# Design review: a nanobody against a Flavobacteriaceae DUF4252 domain

## The target and its site

The target was a DUF4252 domain-containing protein from Flavobacteriaceae, a family of bacteria; the name marks a domain whose function is not established. The sequence used may be only one domain of the full protein.

Target sequence: MKKIISLIAILFITINTTAQIKEVSIDSKKNTKKTVRISNINLLGNLIGQLNKESNKDFYSMSYKDFKNTDQSDIKTFAIGNKETVKQYRDIMLTMILNKTNEKTIELEGNTISFKRKSNSIETLITNKDGKTSKMKWITKKHINILFPANKLN

The binder was a nanobody, a single antibody domain that reaches its target mainly through three loops, CDR1, CDR2 and CDR3. Its residues are numbered sequentially along the chain, not by an antibody scheme.

Starting nanobody: QVQLVESGGGLVQTGDSLRLSCAASGRTEDIDVMGWFRQAPGKERELVAAIYQLSGSTYYADFAKGRFTISRDNAKNMLYLRMSSLKPEDTAVYYCAADLVTSTSGTGDFFDYWGQGTQVTVSS

The predicted pose of the binder on its target:
């Protein structure tokens, strides 16, 4: 079994290790699964994004406040995959900014991830298997570099 | 802080191949993304290809796919663009560009550092 890290592979790969979308919320309350915070951005009490890694395996996820449904307690999480998948995920957003691509959609860990660009910023819409959607706040190229720090992903 | 110097441009004929080089100096350890752009007279500057240091991934504009190859030699701090099957519409000034992991650019520009450019002219 091989994980494919190209943009095309990201669109069509089913990753065998699936993290629950709400698992980071559960982990913050239960101590049953250890994750390490790699990076985060908080603005005015709102979680814009947080990259997490499971302590004992090469598996990453993204936690965020849902800016589509504005309940303050509603922190969402989606699985990304291994370190190589994280690098490719970052590069999708950077490449959209670089070549001025307006929209792109990928399939990732059972979720549909839809990116939209405005100038140097990326908006991310997450649609789960049940068709429920949530949204990250727009992040700039600078925010992408903070959330996906090269010195921790090399 | 980073200096970029292109070379390898020139006058060639339709169908020829040409390799452009870009020598990077200064704080090259902070470079994350390098790319090639081109600008023909009266046209906007356009991205040709890019290469990401962190992932090793490459990107190519549609007109470059299958004809151009971007590559990087980290030991020599060199970026290359091999261009084959050249056409008159490839005539342009070609620029090398670099972006650092600590990006300090304003809101409009992806790349902070630019070379002076090298002319490529493809005759019929």
């Amino acid at each position: 079994m091989k994980k494919i890290i190209s943009l095309i592979a990201i669109l069509f790969i089913t990753i065998n290790t699936t993290a629950q979308i709400k698992e980071v919320s559960i982990d913050s309350k239960k101590n049953t699964k250890k994750t390490v915070r790699i990076s985060n951005i908080n603005l005015l009490g709102n979680l814009i994004g947080q990259l997490n890694k499971e302590s004992n395996k090469d598996f990453y996820s993204m936690s965020y406040k849902d800016f589509k449904n504005t309940d303050q307690s509603d922190i969402k999480t989606f699985a990304i995959g291994n370190k190589e998948t994280v690098k490719q995920y970052r590069d999708i957003m950077l490449t959209m900014i670089l070549n001025k691509t307006n929209e792109k959609t990928i399939e990732l860990e059972g979720n549909t991830i839809s990116f939209k660009r405005k100038s140097n910023s990326i908006e991310t819409l997450i649609t789960n298997k049940d068709g429920k959607t949530s949204k990250m706040k727009w992040i700039t190229k600078k925010h992408i570099n903070i959330l996906f720090p090269a010195n921790k992903l090399n | 802080q980073v200096q970029l110097v292109e070379s390898g441009g020139g006058l060639v004929q339709t169908g020829d191949s040409l390799r452009l080089s870009c020598a990077a100096s200064g704080r090259t350890e902070d470079i994350d993304v390098m790319g090639w752009f081109r600008q023909a007279p009266g046209k906007e500057r356009e991205l040709v290809a890019a290469i990401y240091q962190l992932s090793g991934s490459t990107y190519y504009a549609d007109f470059a796919k299958g004809r151009f190859t971007i590559s990087r030699d980290n030991a020599k701090n060199m970026l290359y663009l091999r261009m084959s099957s050249l056409k008159p519409e490839d005539t342009a000034v070609y620029y090398c560009a670099a972006d650092l992991v600590t990006s300090t650019s304003g809101t409009g520009d992806f790349f902070d550092y630019w070379g002076q450019g090298t002319q490529v002219t493809v005759s019929s």

The effects described here, structures and outcomes alike, were computed by a structure prediction model, not measured, and may not reflect real binding.

The site lay mostly on target helices. A greasy strip ran through L94, I97 and L98, with a second patch at A150 and L153. Basic residues surrounded them: K87, R90, K141 and K142. D91 was the only acid in the site, and N99, N120, N145 and N154 added polar amides.

In the starting pose, the binder's D32 paired with the target's R90, and its D99 with K141. F110 lay over the greasy strip, while framework residue L47 covered L98 and N99. From CDR2, S55 hydrogen-bonded to D91 and Y59 met T95 and N99.

## CDR2 and the end of CDR3

Trial 1 combined L54S in CDR2 with F111I in CDR3. The binder's L54 was packed among the target's K87, R90, A150, L153 and N154, and F111 rested on L98. For the L54S and F111I variant, binding to the target probably deteriorated badly, so the starting design stayed the current lead. The model no longer placed the nanobody with confidence. Serine is small and polar, a poor substitute for leucine in a greasy pocket, which may have contributed, but the pair was never separated.

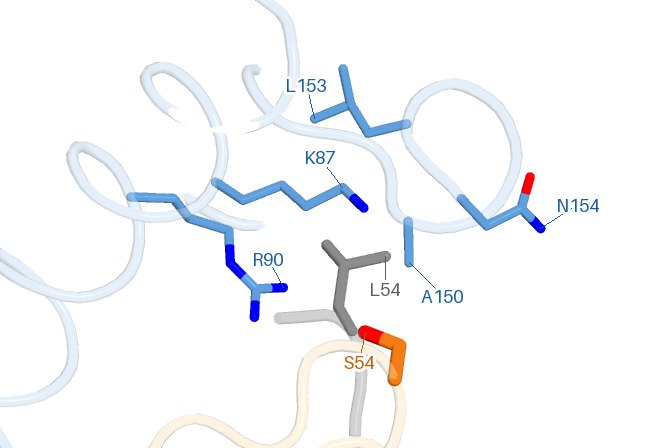
L54S beside the target's K87, R90, A150, L153 and N154, with the old side chain in gray, the new one in orange and target residues in blue, laid onto the earlier design's pose. Only one of the repeated predictions is pictured each time, with dashes for its possible hydrogen bonds; the description keeps to bonds found in a majority of the models.

Trial 2 tested G108L, late in CDR3, where the binder's glycine made only marginal contact with the target's N120. It would seem that G108L left affinity for the target much lower, and the lead was kept. Again no dependable pose emerged. So slight a contact does not explain so large a loss; the added bulk may have disturbed the loop.

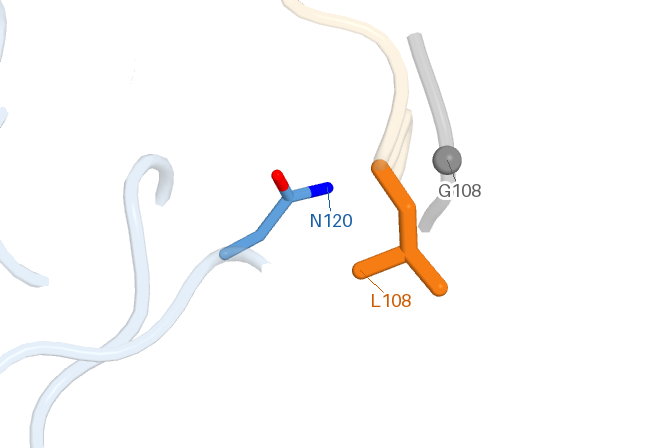
G108L near the target's N120, laid onto the earlier design's pose.

Trial 3 returned to CDR2 with Y52I. The binder's Y52 packed against the target's D91 and L94, and hydrogen-bonded to T95 through both that residue's side chain and its backbone. Due to Y52I, the predicted interaction was greatly reinforced, and the variant became the current lead. I52 kept only the packing on D91. S57 of the binder gained a hydrogen bond to D91, while Y59 lost its packing on T95. On balance the contacts grew fewer, so they do not account for the gain; one possibility is that the smaller, purely greasy side chain fitted with less strain.

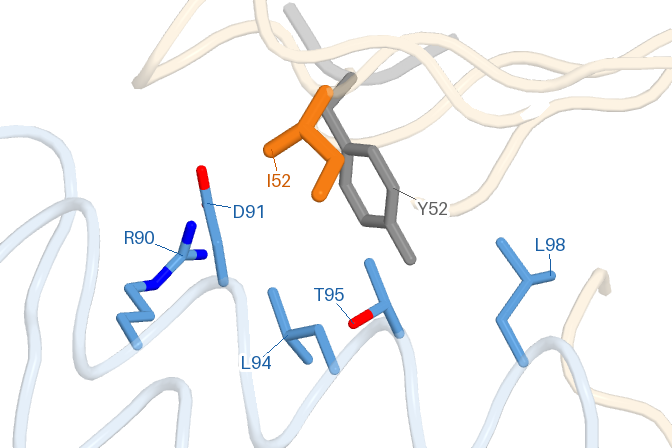
Y52I beside the target's R90, D91, L94, T95 and L98.

## CDR3 and the lysine side of the site

Trial 4 joined V101L and T104D, both in CDR3. The binder's V101 only grazed the target's N145 and A150, and T104 had no lasting contact. For the V101L and T104D variant, binding to the target probably improved, and both substitutions were carried forward. L101 now packed on A150, and D104 formed a salt bridge with K142. A longer greasy side chain and a new opposite charge both suited their surroundings, though the trial could not divide the credit between them.

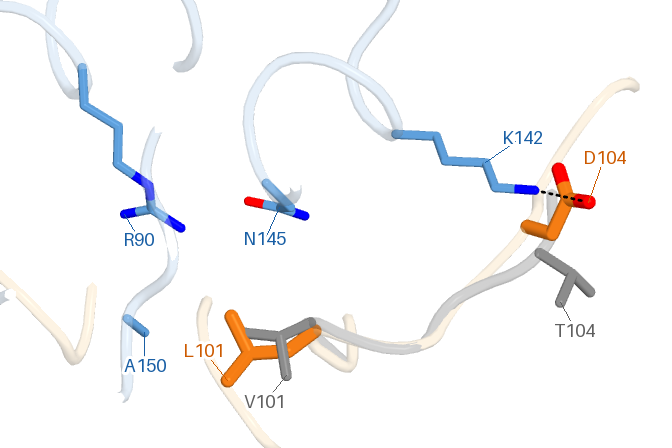
V101L and T104D with the target's R90, K142, N145 and A150.

Trial 5 was F110R. The binder's F110 sat on the target's L94, I97, L98 and K141, and its backbone hydrogen-bonded to K141. It would seem that F110R left affinity for the target far lower, so the current lead was unchanged. The confident pose was lost. Arginine is charged where the site is greasy, and it shares its positive charge with neighbouring K141, a likely source of repulsion.

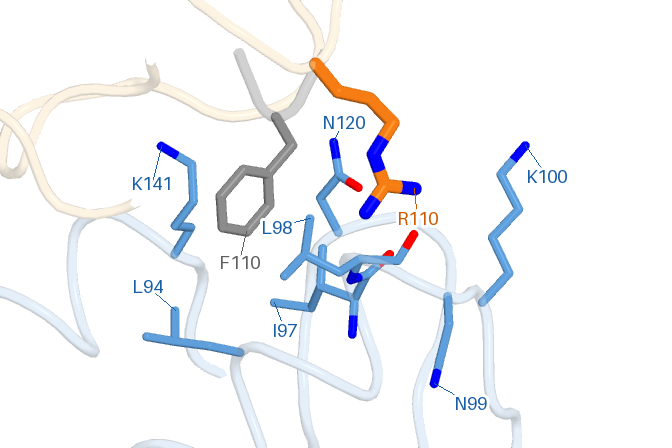
F110R over the target's L94, I97, L98, N99, K100, N120 and K141, laid onto the earlier design's pose.

Trial 6 was S105N, at a CDR3 position with no steady target contact. Due to S105N, the predicted interaction was largely undisturbed, and the substitution was not adopted. The backbone of N105 did pick up a hydrogen bond to the target's N120. That bond did not come from the new side chain, and it brought no visible benefit.

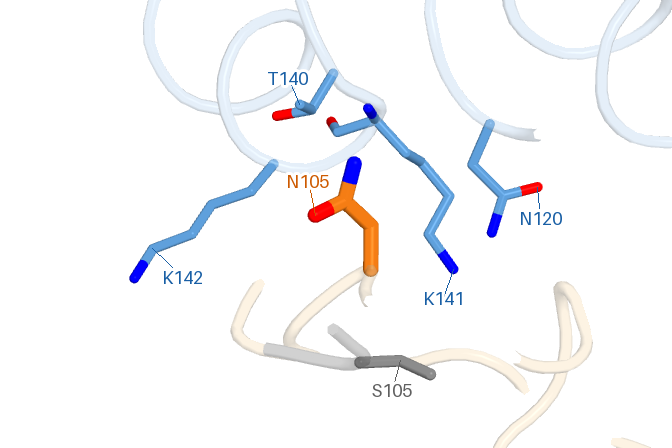
S105N near the target's N120, T140, K141 and K142.

Trial 7 combined D99L and D109I. The binder's D99 held a salt bridge with the target's K141, whereas D109 had only a passing contact with N120. For the D99L and D109I variant, binding to the target probably deteriorated severely, and the lead stood. No reliable pose was found. Leucine cannot pair with a lysine's charge, so losing the D99 salt bridge is a plausible cause, but D109I came with it and its share is unknown.

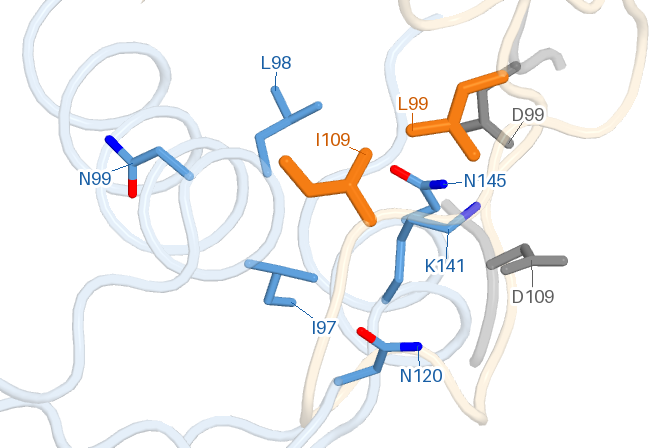
D99L and D109I near the target's I97, L98, N99, N120, K141 and N145, laid onto the earlier design's pose.

## CDR1 and the R90 corner

Trial 8 paired D32S in CDR1 with F110L in CDR3. The binder's D32 formed a salt bridge with the target's R90; F110 still covered L94, I97, L98 and K141, with its backbone bonded to K141. It would seem that D32S and F110L together left affinity for the target far lower, and neither was kept. The pose was no longer confident. Serine gives up the negative charge facing R90, and leucine gives up the aromatic ring; either loss, or both, could have mattered.

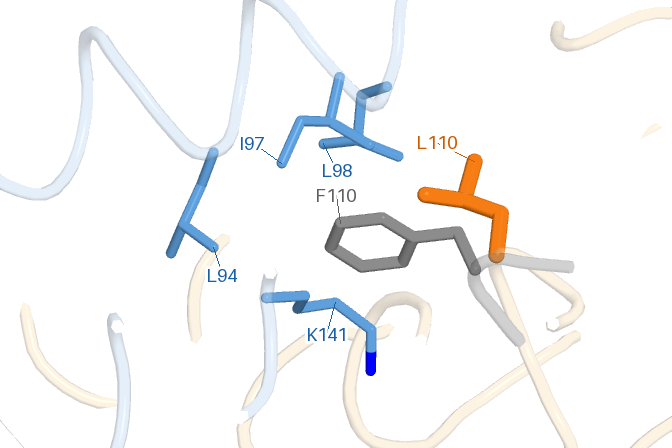
F110L against the target's L94, I97, L98 and K141, laid onto the earlier design's pose.

Trial 9 changed the same CDR1 position alone, as D32N, replacing the acid that paired with the target's R90. Due to D32N, the predicted interaction was reinforced, and the variant became the current lead. N32 hydrogen-bonded to both R90 and N145 of the target. Elsewhere in the binder, D99 added packing on K141 and L101 added packing on N145. An amide can hydrogen-bond to a basic and a neutral polar residue alike, which may have outweighed the lost charge pair.

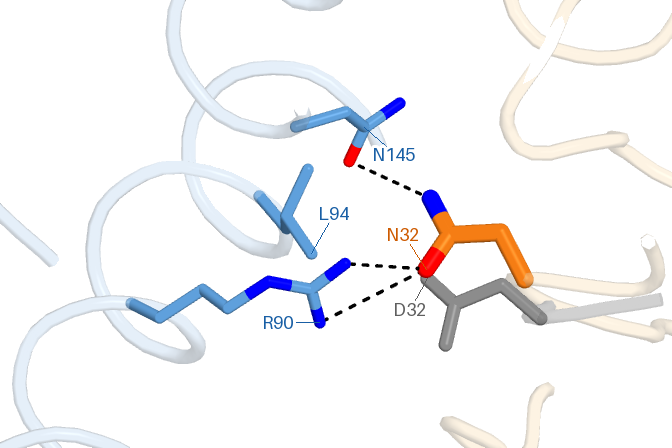
D32N beside the target's R90, L94 and N145.

## The CDR3 aromatic over the greasy strip

Trial 10 joined G108V and F110I. In the current lead, the backbone of the binder's G108 hydrogen-bonded to the target's N120, and F110 kept its packing on L94, I97, L98 and K141 along with its backbone bond to K141. For the G108V and F110I variant, binding to the target probably deteriorated sharply, and the lead was retained. The model gave no trustworthy pose. Isoleucine is greasy but lacks the flat ring of phenylalanine, which may have cost contact; G108V may also have contributed.

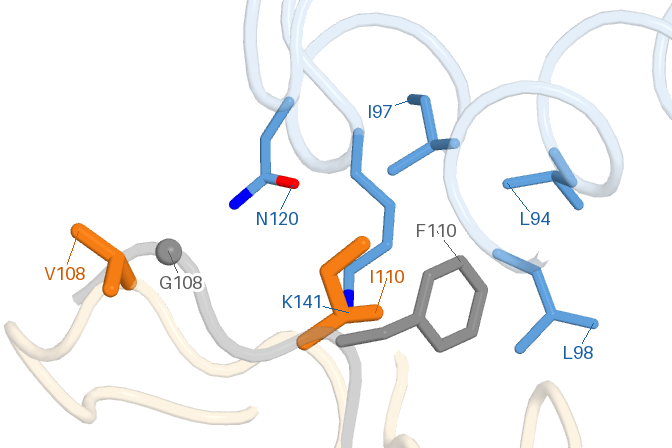
F110I and G108V near the target's L94, I97, L98, N120 and K141, laid onto the earlier design's pose.

Trial 11 put a small polar residue at the same aromatic position, F110S, with the same greasy and lysine contacts at stake. It would seem that F110S left affinity for the target much lower, and the lead did not change. The binding pose again became unreliable. This was a single substitution, so the loss belongs to position 110: serine is too small and too polar to replace a ring over L94, I97 and L98.

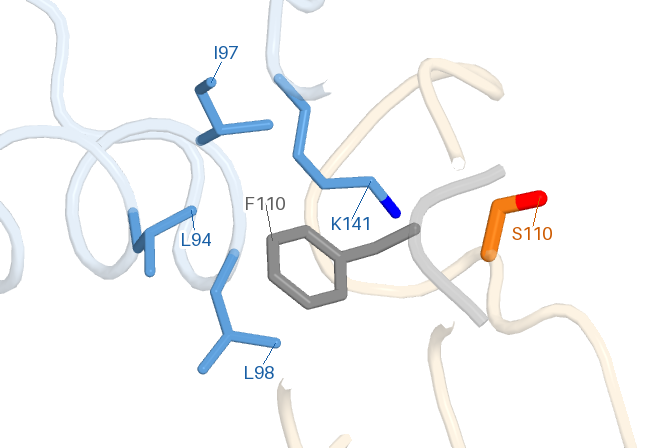
F110S over the target's L94, I97, L98 and K141, laid onto the earlier design's pose.

## From N99 across to N120

Trial 12 combined Y59R in CDR2 with L101I in CDR3. The binder's Y59 packed on the target's N99, and L101 on N145 and A150. Due to Y59R and L101I, the predicted interaction was heavily undermined, and both were dropped. No confident placement remained. Arginine brought a positive charge to a site already rich in them, which may have hurt, while L101I was the milder change in chemistry; the trial could not tell their effects apart.

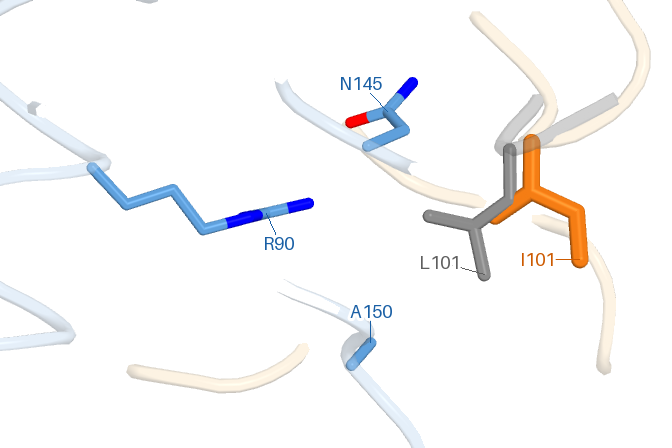
L101I near the target's R90, N145 and A150, laid onto the earlier design's pose.

Trial 13 repeated S105N, now with N32 in place. The binder's S105 made only fleeting contact with the target's N120 and K141. For the S105N variant, binding to the target probably persisted almost unchanged, and the lead kept its serine. N105 touched the same two residues just as lightly, in keeping with a position that carries little of the interface.

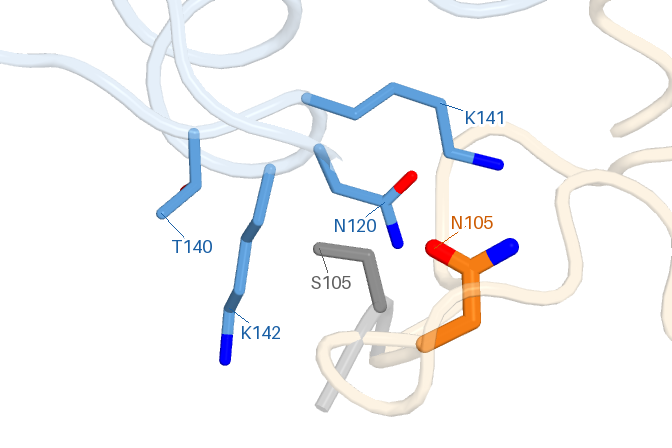
S105N near the target's N120, T140, K141 and K142.

Trial 14 repeated G108L on the improved lead, where the glycine's backbone hydrogen-bonded to the target's N120. It would seem that G108L left affinity for the target about where it was, and it was not adopted. The backbone bond to N120 survived, as it can when only the side chain changes. The contacts do not explain why the same substitution had cost so much in the starting design.

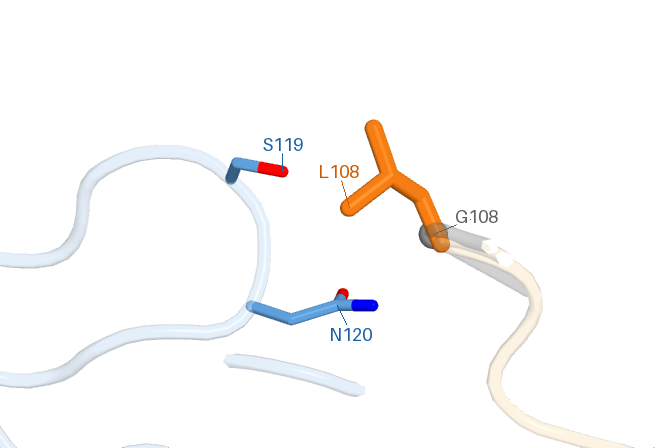
G108L beside the target's S119 and N120.

Trial 15 repeated F110R, again replacing the ring over the target's L94, I97, L98 and K141. Due to F110R, the predicted interaction was severely undermined, and the lead stayed as it was. The pose was lost once more, consistent with a charged side chain being unsuited to this greasy strip beside a lysine.

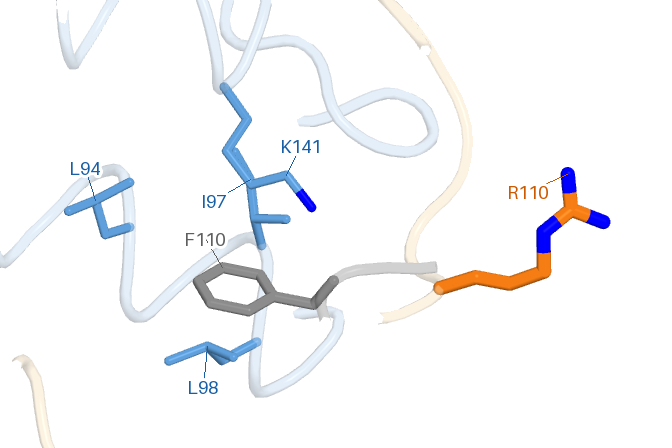
F110R over the target's L94, I97, L98 and K141.

## The finished design

The best design overall was the lead from trial 9, carrying D32N, Y52I, V101L and T104D. Its predicted binding was far better than that of the start, with a confident interface.

Final nanobody: QVQLVESGGGLVQTGDSLRLSCAASGRTEDINVMGWFRQAPGKERELVAAIIQLSGSTYYADFAKGRFTISRDNAKNMLYLRMSSLKPEDTAVYYCAADLLTSDSGTGDFFDYWGQGTQVTVSS

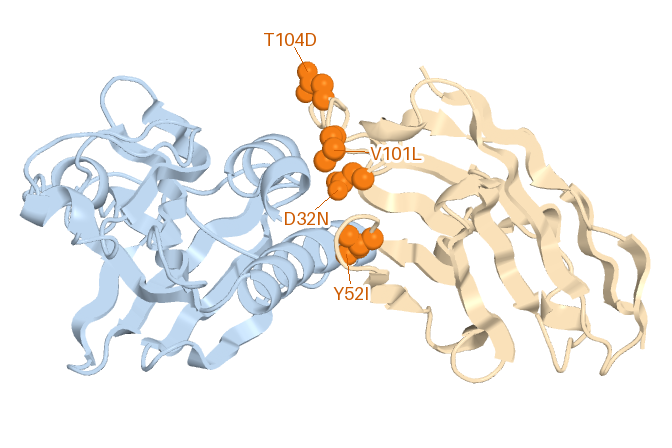
The whole final complex, with the target in pale blue, the binder in pale orange and the side chains that differ from the start as orange spheres.

## What this target wants from a binder

The predictions favored, above all, an aromatic side chain at binder position 110, over the target's L94, I97 and L98. Arginine and serine each failed there alone; leucine and isoleucine failed only in company, so the case against them is weaker.

At position 32, facing R90 and N145, they favored asparagine over aspartate. Serine did badly, but alongside F110L. At position 52, beside D91, isoleucine was strongly preferred to tyrosine, for reasons the contacts leave open.

Leucine at 101, against N145 and A150, and aspartate at 104, near K142, arrived together in an improved design. The salt bridge to K142 was not among the final design's steady contacts, so its value is uncertain. Keeping D99 opposite K141, L54 in its greasy pocket and Y59 against N99 looks prudent, though each was tested only in a pair.

Position 105 tolerated asparagine without benefit. Position 108 accepted leucine only in the improved design, so bulk there warrants caution. The clearest thing to avoid is a positive or small polar side chain over the greasy strip.